# Nanobody mutations against a bacterial HTH arsR-type domain-containing protein

The target is a bacterial HTH arsR-type domain-containing protein: MTKKIAKSSKQTKEIYQRNAEIYKLLANPIRLEILDILKDREVSLDELSERVGIRKPNTSQHLAILRYLKVVTVRKEGQKAFYKIVDKRITEPSKILQKLWGNKSF

The starting nanobody, numbered sequentially along its chain, is: QVQLQESGGGLVQAGGSLRLSCVASGRTLGITEDVWFRQAPGKERKFVAAIVGSSTNYAESVKGRFTISRDNAKNTVHLQMNSLKPEDTAVYYCHSFVFPTRGEYWGKGTQVTVSS

Modelled complex:
């Protein structure tokens, strides 16, 4: 009992550490916008770049971070790249924050 | 305009160390997110490490071997690379994102080659 409880508590702290690492890399307005764009369908690099309003190389670098997190996948067709969100539920925290704070300033 | 310049790359034997620097010329306003990526020939550019303030992230393949740090007085980001492996061979790029202006800057890269 006591040893099992202590091991469970250590595993719980490791979950917080892992989640914090994910949150840190998601804490970028460009990456949050990319995920919101991808929540409904697969999108090309060209379209993503146009919609977020930054050049393709910069967009690709943000996508490399999202792929590292395994929240986005890529499909290649020749020289074109298409991106898809792995699970759109990753966008739910942003929706919750919008409902709580909306357009309020901090 | 802010310009980023990487330096510190080179040829090193496996097990060796290198220290990369990314120097920003010009004034940086606000907090930055600084990221190192690497790209091996014929491969996609991959995340290596990131820093925002005192908060750091590392790719699993480099944890415990690489350390990212920032010297705000010199507008410089460093990547200390220890226990280098041939798999670390790549061009290393720095990228900087500035809060809240959303300015983005990147350099041309520095080559790191790790021989067996």
């Amino acid at each position: 009992m006591t040893k099992k409880i202590a091991k469970s508590s250590k595993q719980t702290k490791e979950i917080y550490q892992r989640n914090a690492e994910i949150y840190k890399l998601l804490a970028n307005p460009i990456r949050l916008e990319i995920l919101d764009i991808l929540k409904d369908r697969e999108v090309s690099l060209d379209e993503l770049s146009e919609r977020v309003g930054i050049r393709k190389p910069n967009t690709s670098q943000h996508l490399a971070i999202l792929r590292y997190l395994k929240v986005v996948t890529v499909r290649k067709e020749g020289q074109k790249a298409f991106y898809k969100i792995v699970d759109k539920r990753i966008t739910e925290p942003s929706k919750i924050l919008q409902k709580l704070w909306g357009n309020k300033s901090f | 305009q802010v310009q980023l310049q990487e330096s510190g790359g080179g040829l090193v034997q496996a097990g060796g160390s290198l220290r990369l620097s990314c120097v920003a010329s010009g004034r940086t306003l606000g907090i930055t997110e600084d990221v190192w990526f690497r790209q091996a020939p014929g491969k996609e550019r991959k995340f290596v490490a990131a820093i925002v303030g005192s908060s750091t992230n590392y790719a699993e393949s480099v944890k415990g071997r690489f350390t990212i740090s920032r010297d705000n007085a010199k507008n410089t980001v460093h990547l200390q690379m220890n226990s280098l492996k041939p798999e670390d061979t790549a061009v290393y790029y720095c990228h900087s994102f500035v809060f809240p202006t959303r300015g983005e800057y990147w350099g041309k890269g520095t080559q790191v080659t790790v021989s067996s």

All structures and effects on binding described here are computed predictions, not measurements.

## CDR2 and CDR3 along the target's E21–E33 stretch

Trial 1, N57D+Y58I, is predicted to be very harmful. In the starting design, the first baseline, binder N57 hydrogen-bonds to the backbone of target E21 and lies against K24 and L25, while the backbone of binder Y58 bonds to target Y68. The variant cannot be placed reliably on the target. Aspartate may be unwelcome so near the acidic E21, but the two mutations are not separated.

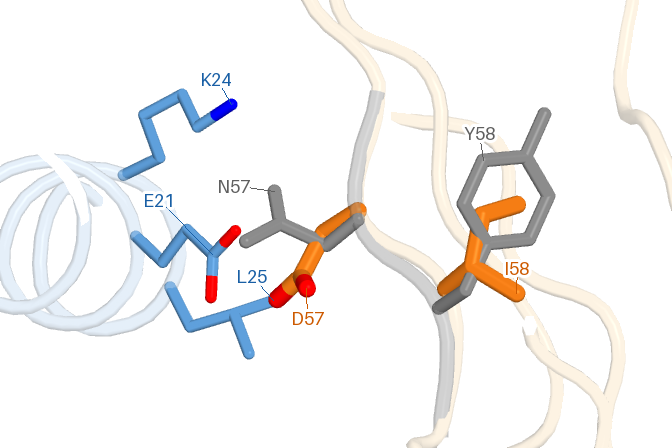
N57D+Y58I laid onto the baseline pose near target E21, K24 and L25, with old side chains gray, new ones orange and target residues blue. Dashes in these pictures mark polar contacts in a single prediction; some don't hold up in repeat predictions, and the text doesn't count them.

In trial 2, N57D+F99G is expected to give a much weaker binder, again with an uncertain binding mode. Binder F99 only grazes target A27 and P29, so glycine removes little direct contact, although it could loosen CDR3. The recurrence of N57D casts suspicion on the aspartate without isolating it.

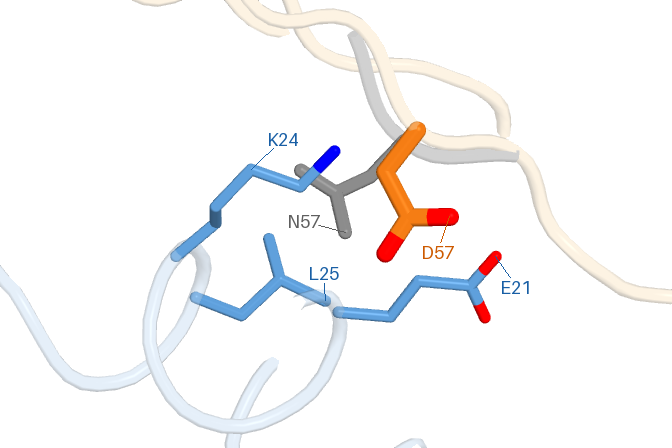
N57D laid onto the baseline pose beside target E21, K24 and L25.

Trial 3 combines N57E+F97H and is predicted to destabilize the complex severely, leaving no dependable structure. Binder position 57 again becomes acidic, and F97, which rests on target N28, P29 and I30, gives way to a smaller, more polar ring. Either change could be responsible.

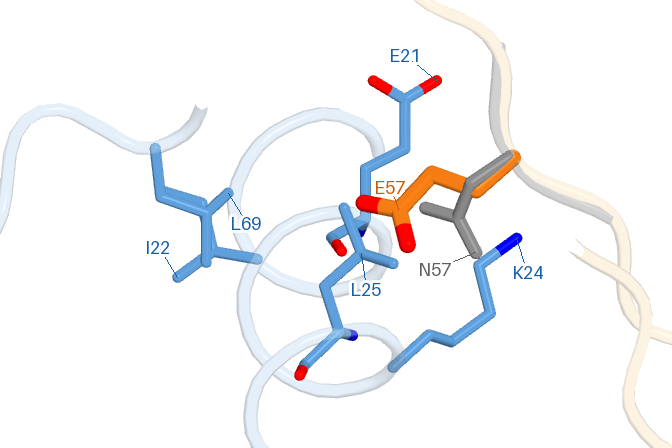
N57E laid onto the baseline pose among target E21, I22, K24, L25 and L69.

With F97I+R102A, trial 4 is also expected to bind far more weakly. Binder R102 lies against target P29 and forms a salt bridge with the target's E33. Alanine can make no such bridge, and isoleucine lacks the flat face of F97. Because the variant's placement is uncertain, these losses are inferred from chemistry alone.

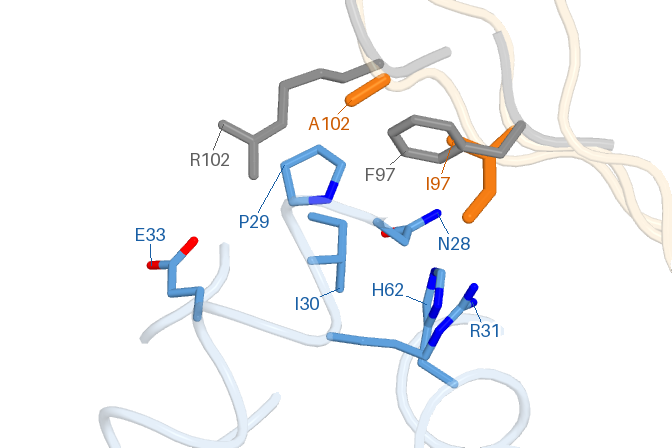
F97I+R102A laid onto the baseline pose near target N28, P29, I30 and E33.

The F99W+R102H pair of trial 5 is predicted to be strongly harmful and likewise yields no trustworthy arrangement. Tryptophan adds bulk at the edge of the contact, while histidine is shorter than arginine and mostly neutral, a poorer partner for target E33. The starting design remains the baseline.

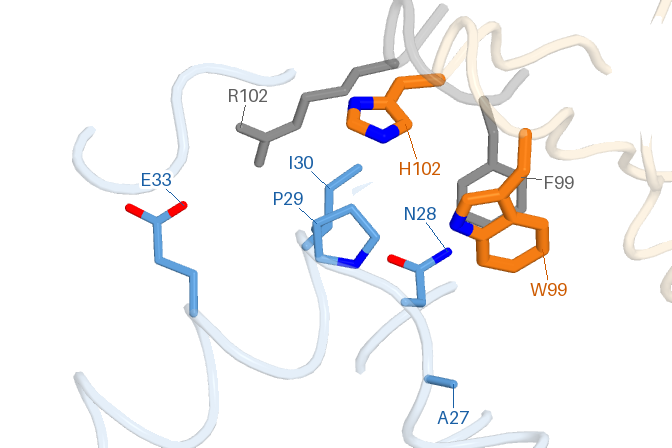
F99W+R102H near target A27, P29 and E33.

## The contacts around target H62 and Y68

Trial 6, Y58E+E104H, is predicted to stabilize the complex and becomes the baseline. Binder H104 keeps the hydrogen bond to target H62 and the contact with target N58 that glutamate made, and now also reaches I54. Binder F99 settles onto target P29. Binder E58, by contrast, loses the backbone bond to target Y68 and only brushes it. The contacts suggest that a ring able both to pack and to hydrogen-bond suits position 104, though the gain belongs to the pair.

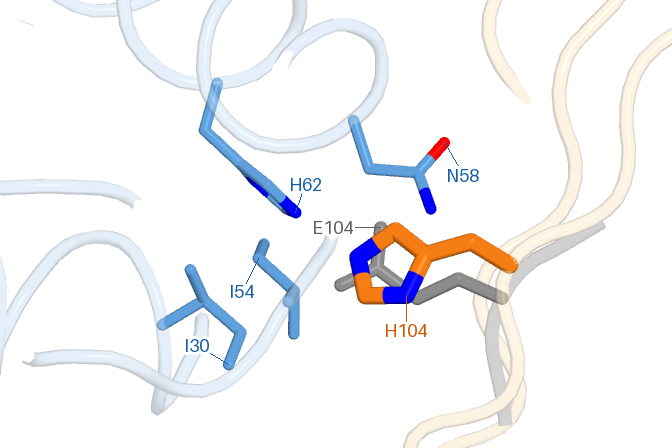
E104H among target I30, I54, N58 and H62.

N57Y alone, in trial 7, is expected to make a stronger binder and is carried forward. Tyrosine preserves the hydrogen bond to the backbone of target E21, and its ring lies against E21, L25 and Y68. Binder S55 gains a hydrogen bond to target K24, and binder F99 meets target N28. Binder V35 and F37 leave target I65, and binder E44 loses its salt bridge to target R67. A large side chain with a polar tip, spanning E21 to Y68, seems to outweigh those losses.

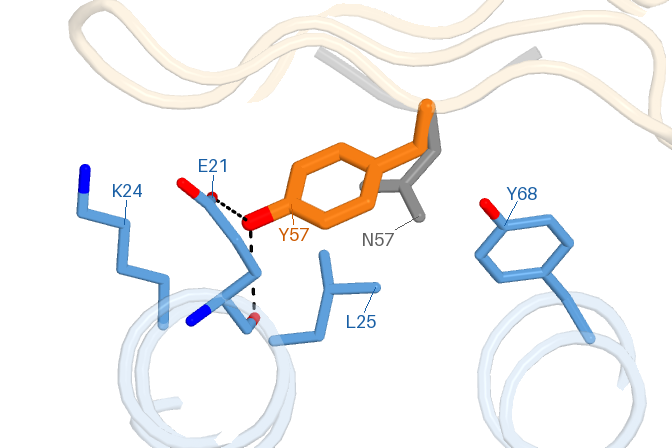
N57Y beside target E21, K24, L25 and Y68, with the old binder laid onto the new pose.

Trial 8 introduces S55F+A59K, which is predicted to be harmful. Binder F55 trades the hydrogen bond to target K24 for packing against E21, K24 and L25, and binder K59 leans on target Y68, which alanine hardly reaches. Framework contacts with target I65 and R67 return, but binder Y57 loses its bond to the E21 backbone and binder F97 slips from target H62. The added bulk may shift the binder away from more valuable contacts.

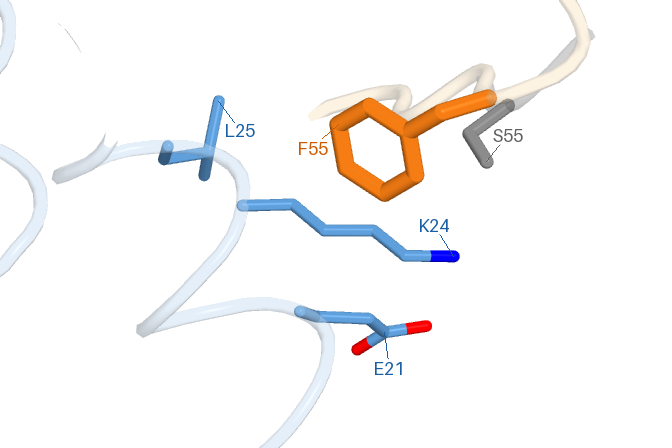
S55F against target E21, K24 and L25, with the old binder laid onto the new pose.

Y57H+R102G, in trial 9, is expected to be a weaker binder. Binder H57 still lies against target E21, L25 and Y68, and hydrogen-bonds to E21 and Y68. Glycine at 102, however, gives up target P29, while binder F97 and F99 lose target H62 and N28, respectively. Thinner CDR3 packing is a plausible cause, but the histidine may share the cost.

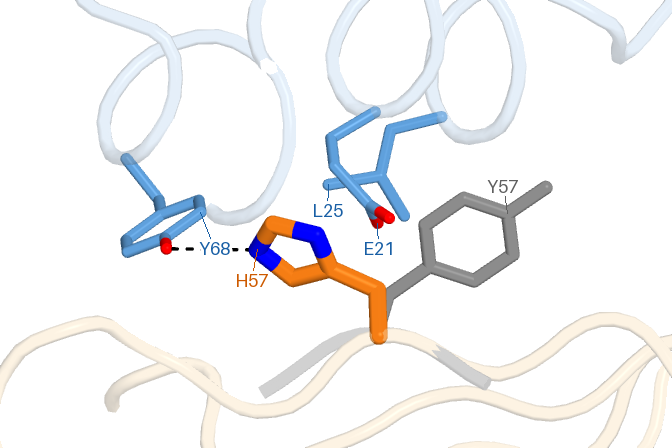
Y57H near target E21, L25 and Y68, with the old binder laid onto the new pose.

The single mutation S55D of trial 10 is predicted to destabilize the complex. Aspartate turns the serine's hydrogen bond with target K24 into a salt bridge, while binder F99 loses touch with target N28. An exposed salt bridge often gains little over solvation by water, and the nearby target E21 may offset whatever it does gain.

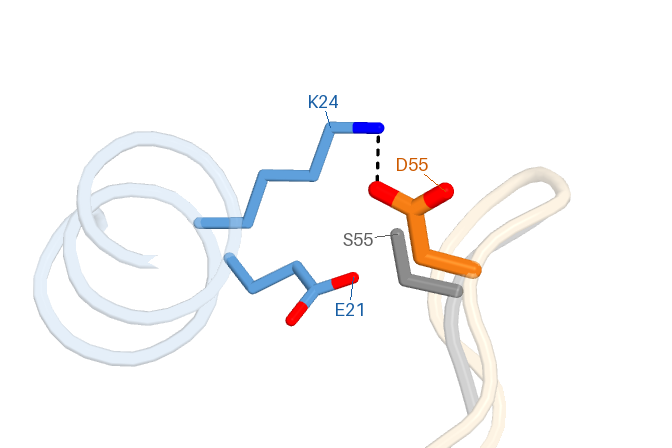
S55D beside target E21 and K24.

Trial 11, E58Y+H104D, is predicted to be very harmful. Binder Y58 recovers its backbone bond to target Y68, and D104 still hydrogen-bonds to target H62, but its packing on target I54 and N58 disappears. Binder H95 and F97 also lose their packing on target Q61 and H62, respectively, despite added framework contacts. As in trial 6, the design with histidine at 104 fares better, although position 58 changes alongside it both times.

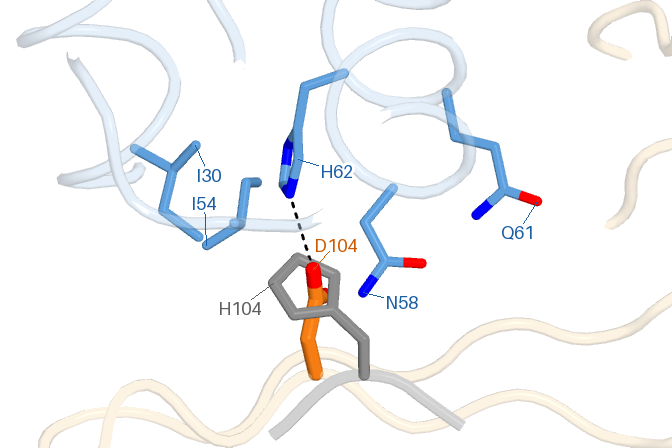
H104D among target I30, I54, N58, Q61 and H62.

For I31K+E58P, trial 12, the expectation is a stronger binder, and both mutations join the baseline. Neither isoleucine nor lysine at binder position 31, in CDR1, has a lasting contact with the target. Binder P58 restores the backbone hydrogen bond to target Y68, while binder F99 lets go of target N28. Proline may hold this stretch of CDR2 in a suitable shape, but an indirect contribution from lysine cannot be excluded.

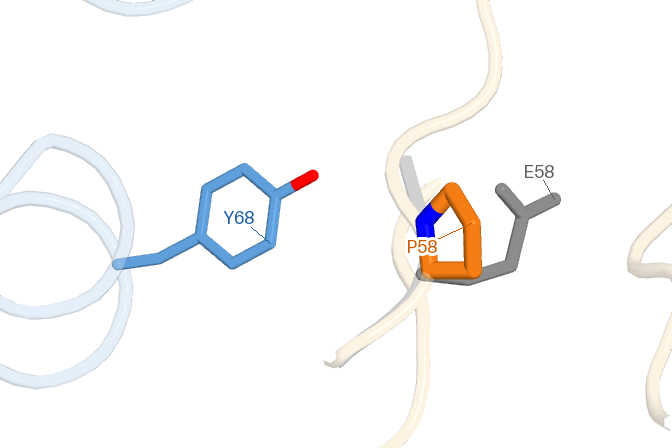
E58P next to target Y68.

## The aromatic side chains of CDR2 and CDR3

Trial 13 makes Y57E+H95Y and is predicted to destabilize the complex greatly. Binder E57 forms a salt bridge with target K24, but sits close to the like-charged E21 and loses both the bond to its backbone and the contact with Y68. The hydrogen bonds of binder S55 and P58 vanish too. Binder Y95 lies on target Q61 as histidine does, so the visible disruption centres on CDR2, without clearing H95Y.

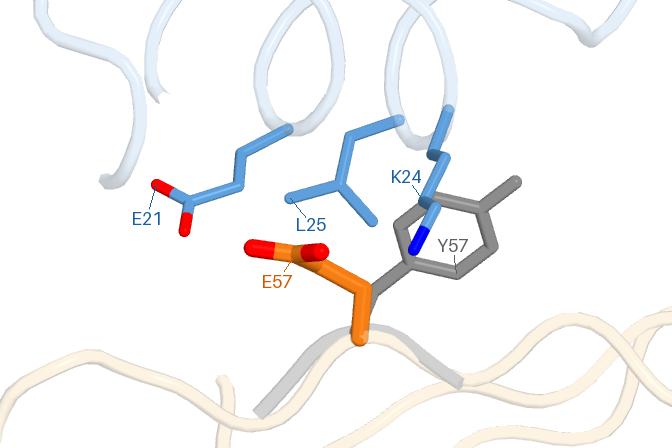
Y57E near target E21, K24 and L25, with the old binder laid onto the new pose.

On its own, F97W in trial 14 is expected to yield a far weaker binder. Tryptophan touches the same target residues as phenylalanine, N28, I30 and H62, so the contacts do not explain the result. The larger ring may simply fit this space less well.

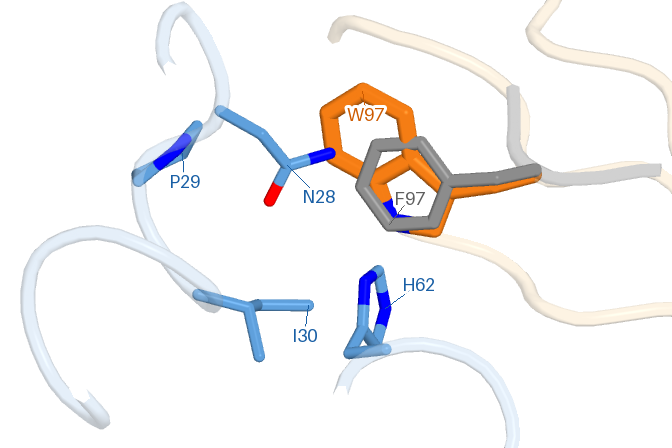
F97W among target N28, P29, I30 and H62.

H95T, in trial 15, is predicted to be harmful. Binder H95 rests against target Q61, whereas threonine hydrogen-bonds to it instead. Since tyrosine also packs here yet belongs to an unfavorable pair, the supported inference is narrow: this hydrogen bond does not replace the histidine ring.

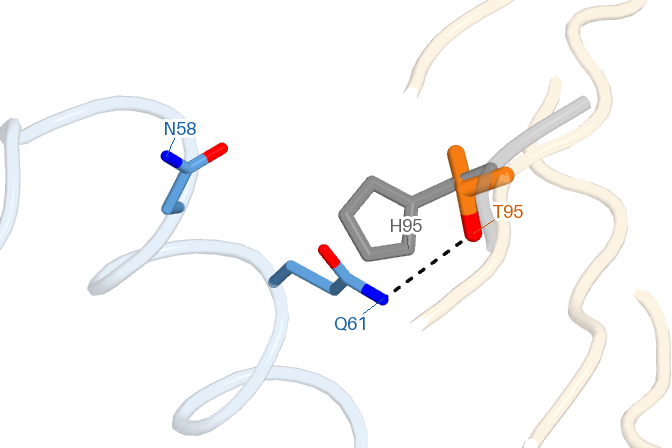
H95T near target N58 and Q61.

Trial 16 tests Y57K, and a much weaker binder is expected. Lysine forms a salt bridge with target E21 and still reaches L25 and Y68, but the bond to the E21 backbone is gone, as is that between binder S55 and target K24. Binder W106 moves from target Q61 to target P57. Complementing the charge of E21 appears to be no substitute for tyrosine's ring and hydroxyl.

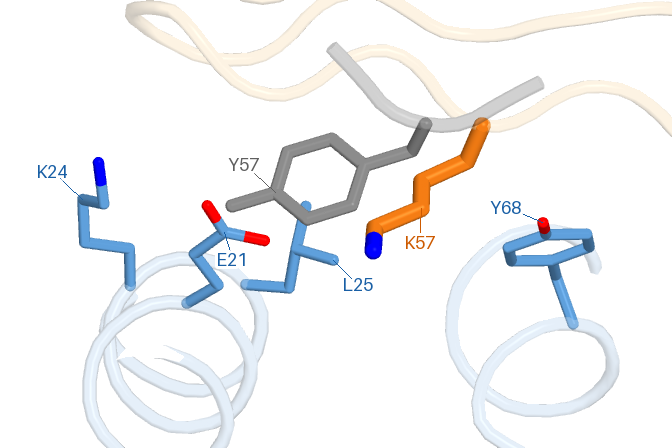
Y57K among target E21, K24, L25 and Y68.

In trial 17, F97L is predicted to be highly destabilizing. Leucine only skims target N28 and H62 and no longer reaches I30, and binder R102 comes away from target P29. New hydrogen bonds from binder S55 and Y57 to target E21 do not compensate. Taken with F97W, this suggests that the site selects for phenylalanine's size and shape, beyond hydrophobicity.

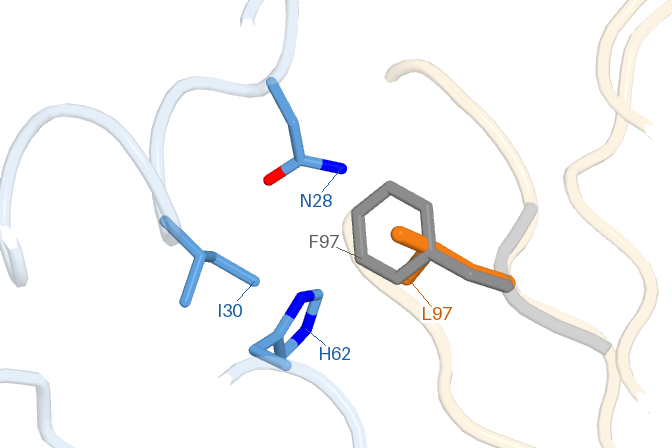
F97L near target N28, I30 and H62.

The combination Y57F+H104Q, trial 18, is predicted to be severely harmful. Lacking the hydroxyl, binder F57 retains target L25 and Y68 but loses E21. Binder Q104 makes only glancing contact with target I30, I54 and N58, and no hydrogen bond to H62. Binder P58 also loses its bond to target Y68, and binder F97 shifts from target H62 toward P29. Both mutations remove a hydrogen bond, so neither can be singled out.

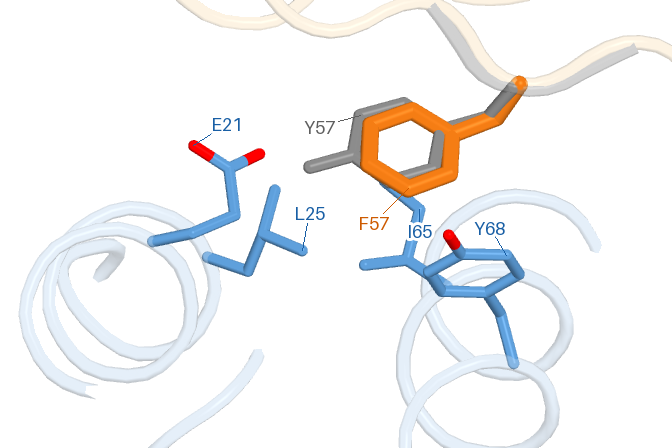
Y57F among target E21, L25, I65 and Y68, with the old binder laid onto the new pose.

Trial 19, P58N+R102K, is expected to produce a weaker binder. Binder N58 loses the backbone bond to target Y68 and scarcely meets it, while binder K102 stays against target P29 as arginine does. The visible change is thus at position 58, although lysine is not tested alone.

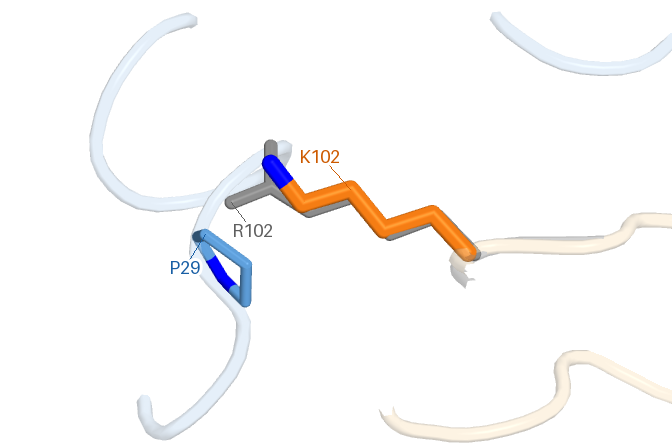
R102K beside target P29.

## The interface as a whole

The best design is the baseline set in trial 12, which differs from the start by I31K+N57Y+Y58P+E104H. It is expected to be a much stronger binder than the starting nanobody, and its interface is modelled with confidence.

Its sequence is: QVQLQESGGGLVQAGGSLRLSCVASGRTLGKTEDVWFRQAPGKERKFVAAIVGSSTYPAESVKGRFTISRDNAKNTVHLQMNSLKPEDTAVYYCHSFVFPTRGHYWGKGTQVTVSS

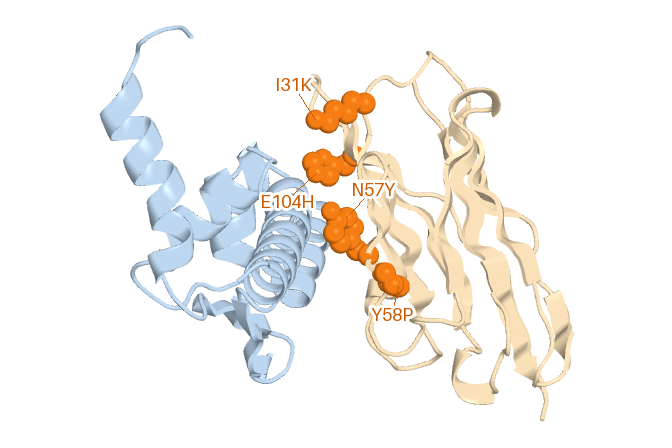
The final complex, with the target pale blue, the binder pale orange and the side chains that differ from the start as orange spheres.

In CDR2, the predictions favor tyrosine at position 57, with its ring against target L25 and Y68 and a hydrogen bond to the E21 backbone. Beside it they favor a small, neutral serine at 55 for target K24 and, less certainly, proline at 58, whose backbone bonds to Y68.

In CDR3, they favor phenylalanine at 97 against target N28, I30 and H62, and histidine at 95 against target Q61. Histidine at 104, which packs on target I54 and N58 and hydrogen-bonds to H62, and arginine at 102, on target P29, are supported only by paired mutations.

Several unmutated binder residues complete the modelled interface. Binder E33 pairs with target N28 and R31, and binder E44 with target K76. Binder F37 covers target Q61 and A64, binder F47 lies on target Y68, and binder W106 meets target N58 and Q61.

The predictions argue against charged residues at binder 57 and aspartate at 55, even when a salt bridge forms, and against a larger or a nonaromatic side chain at 97. Overall, they favor neutral rings of the right size, with a hydrogen-bonding group where the target offers a partner.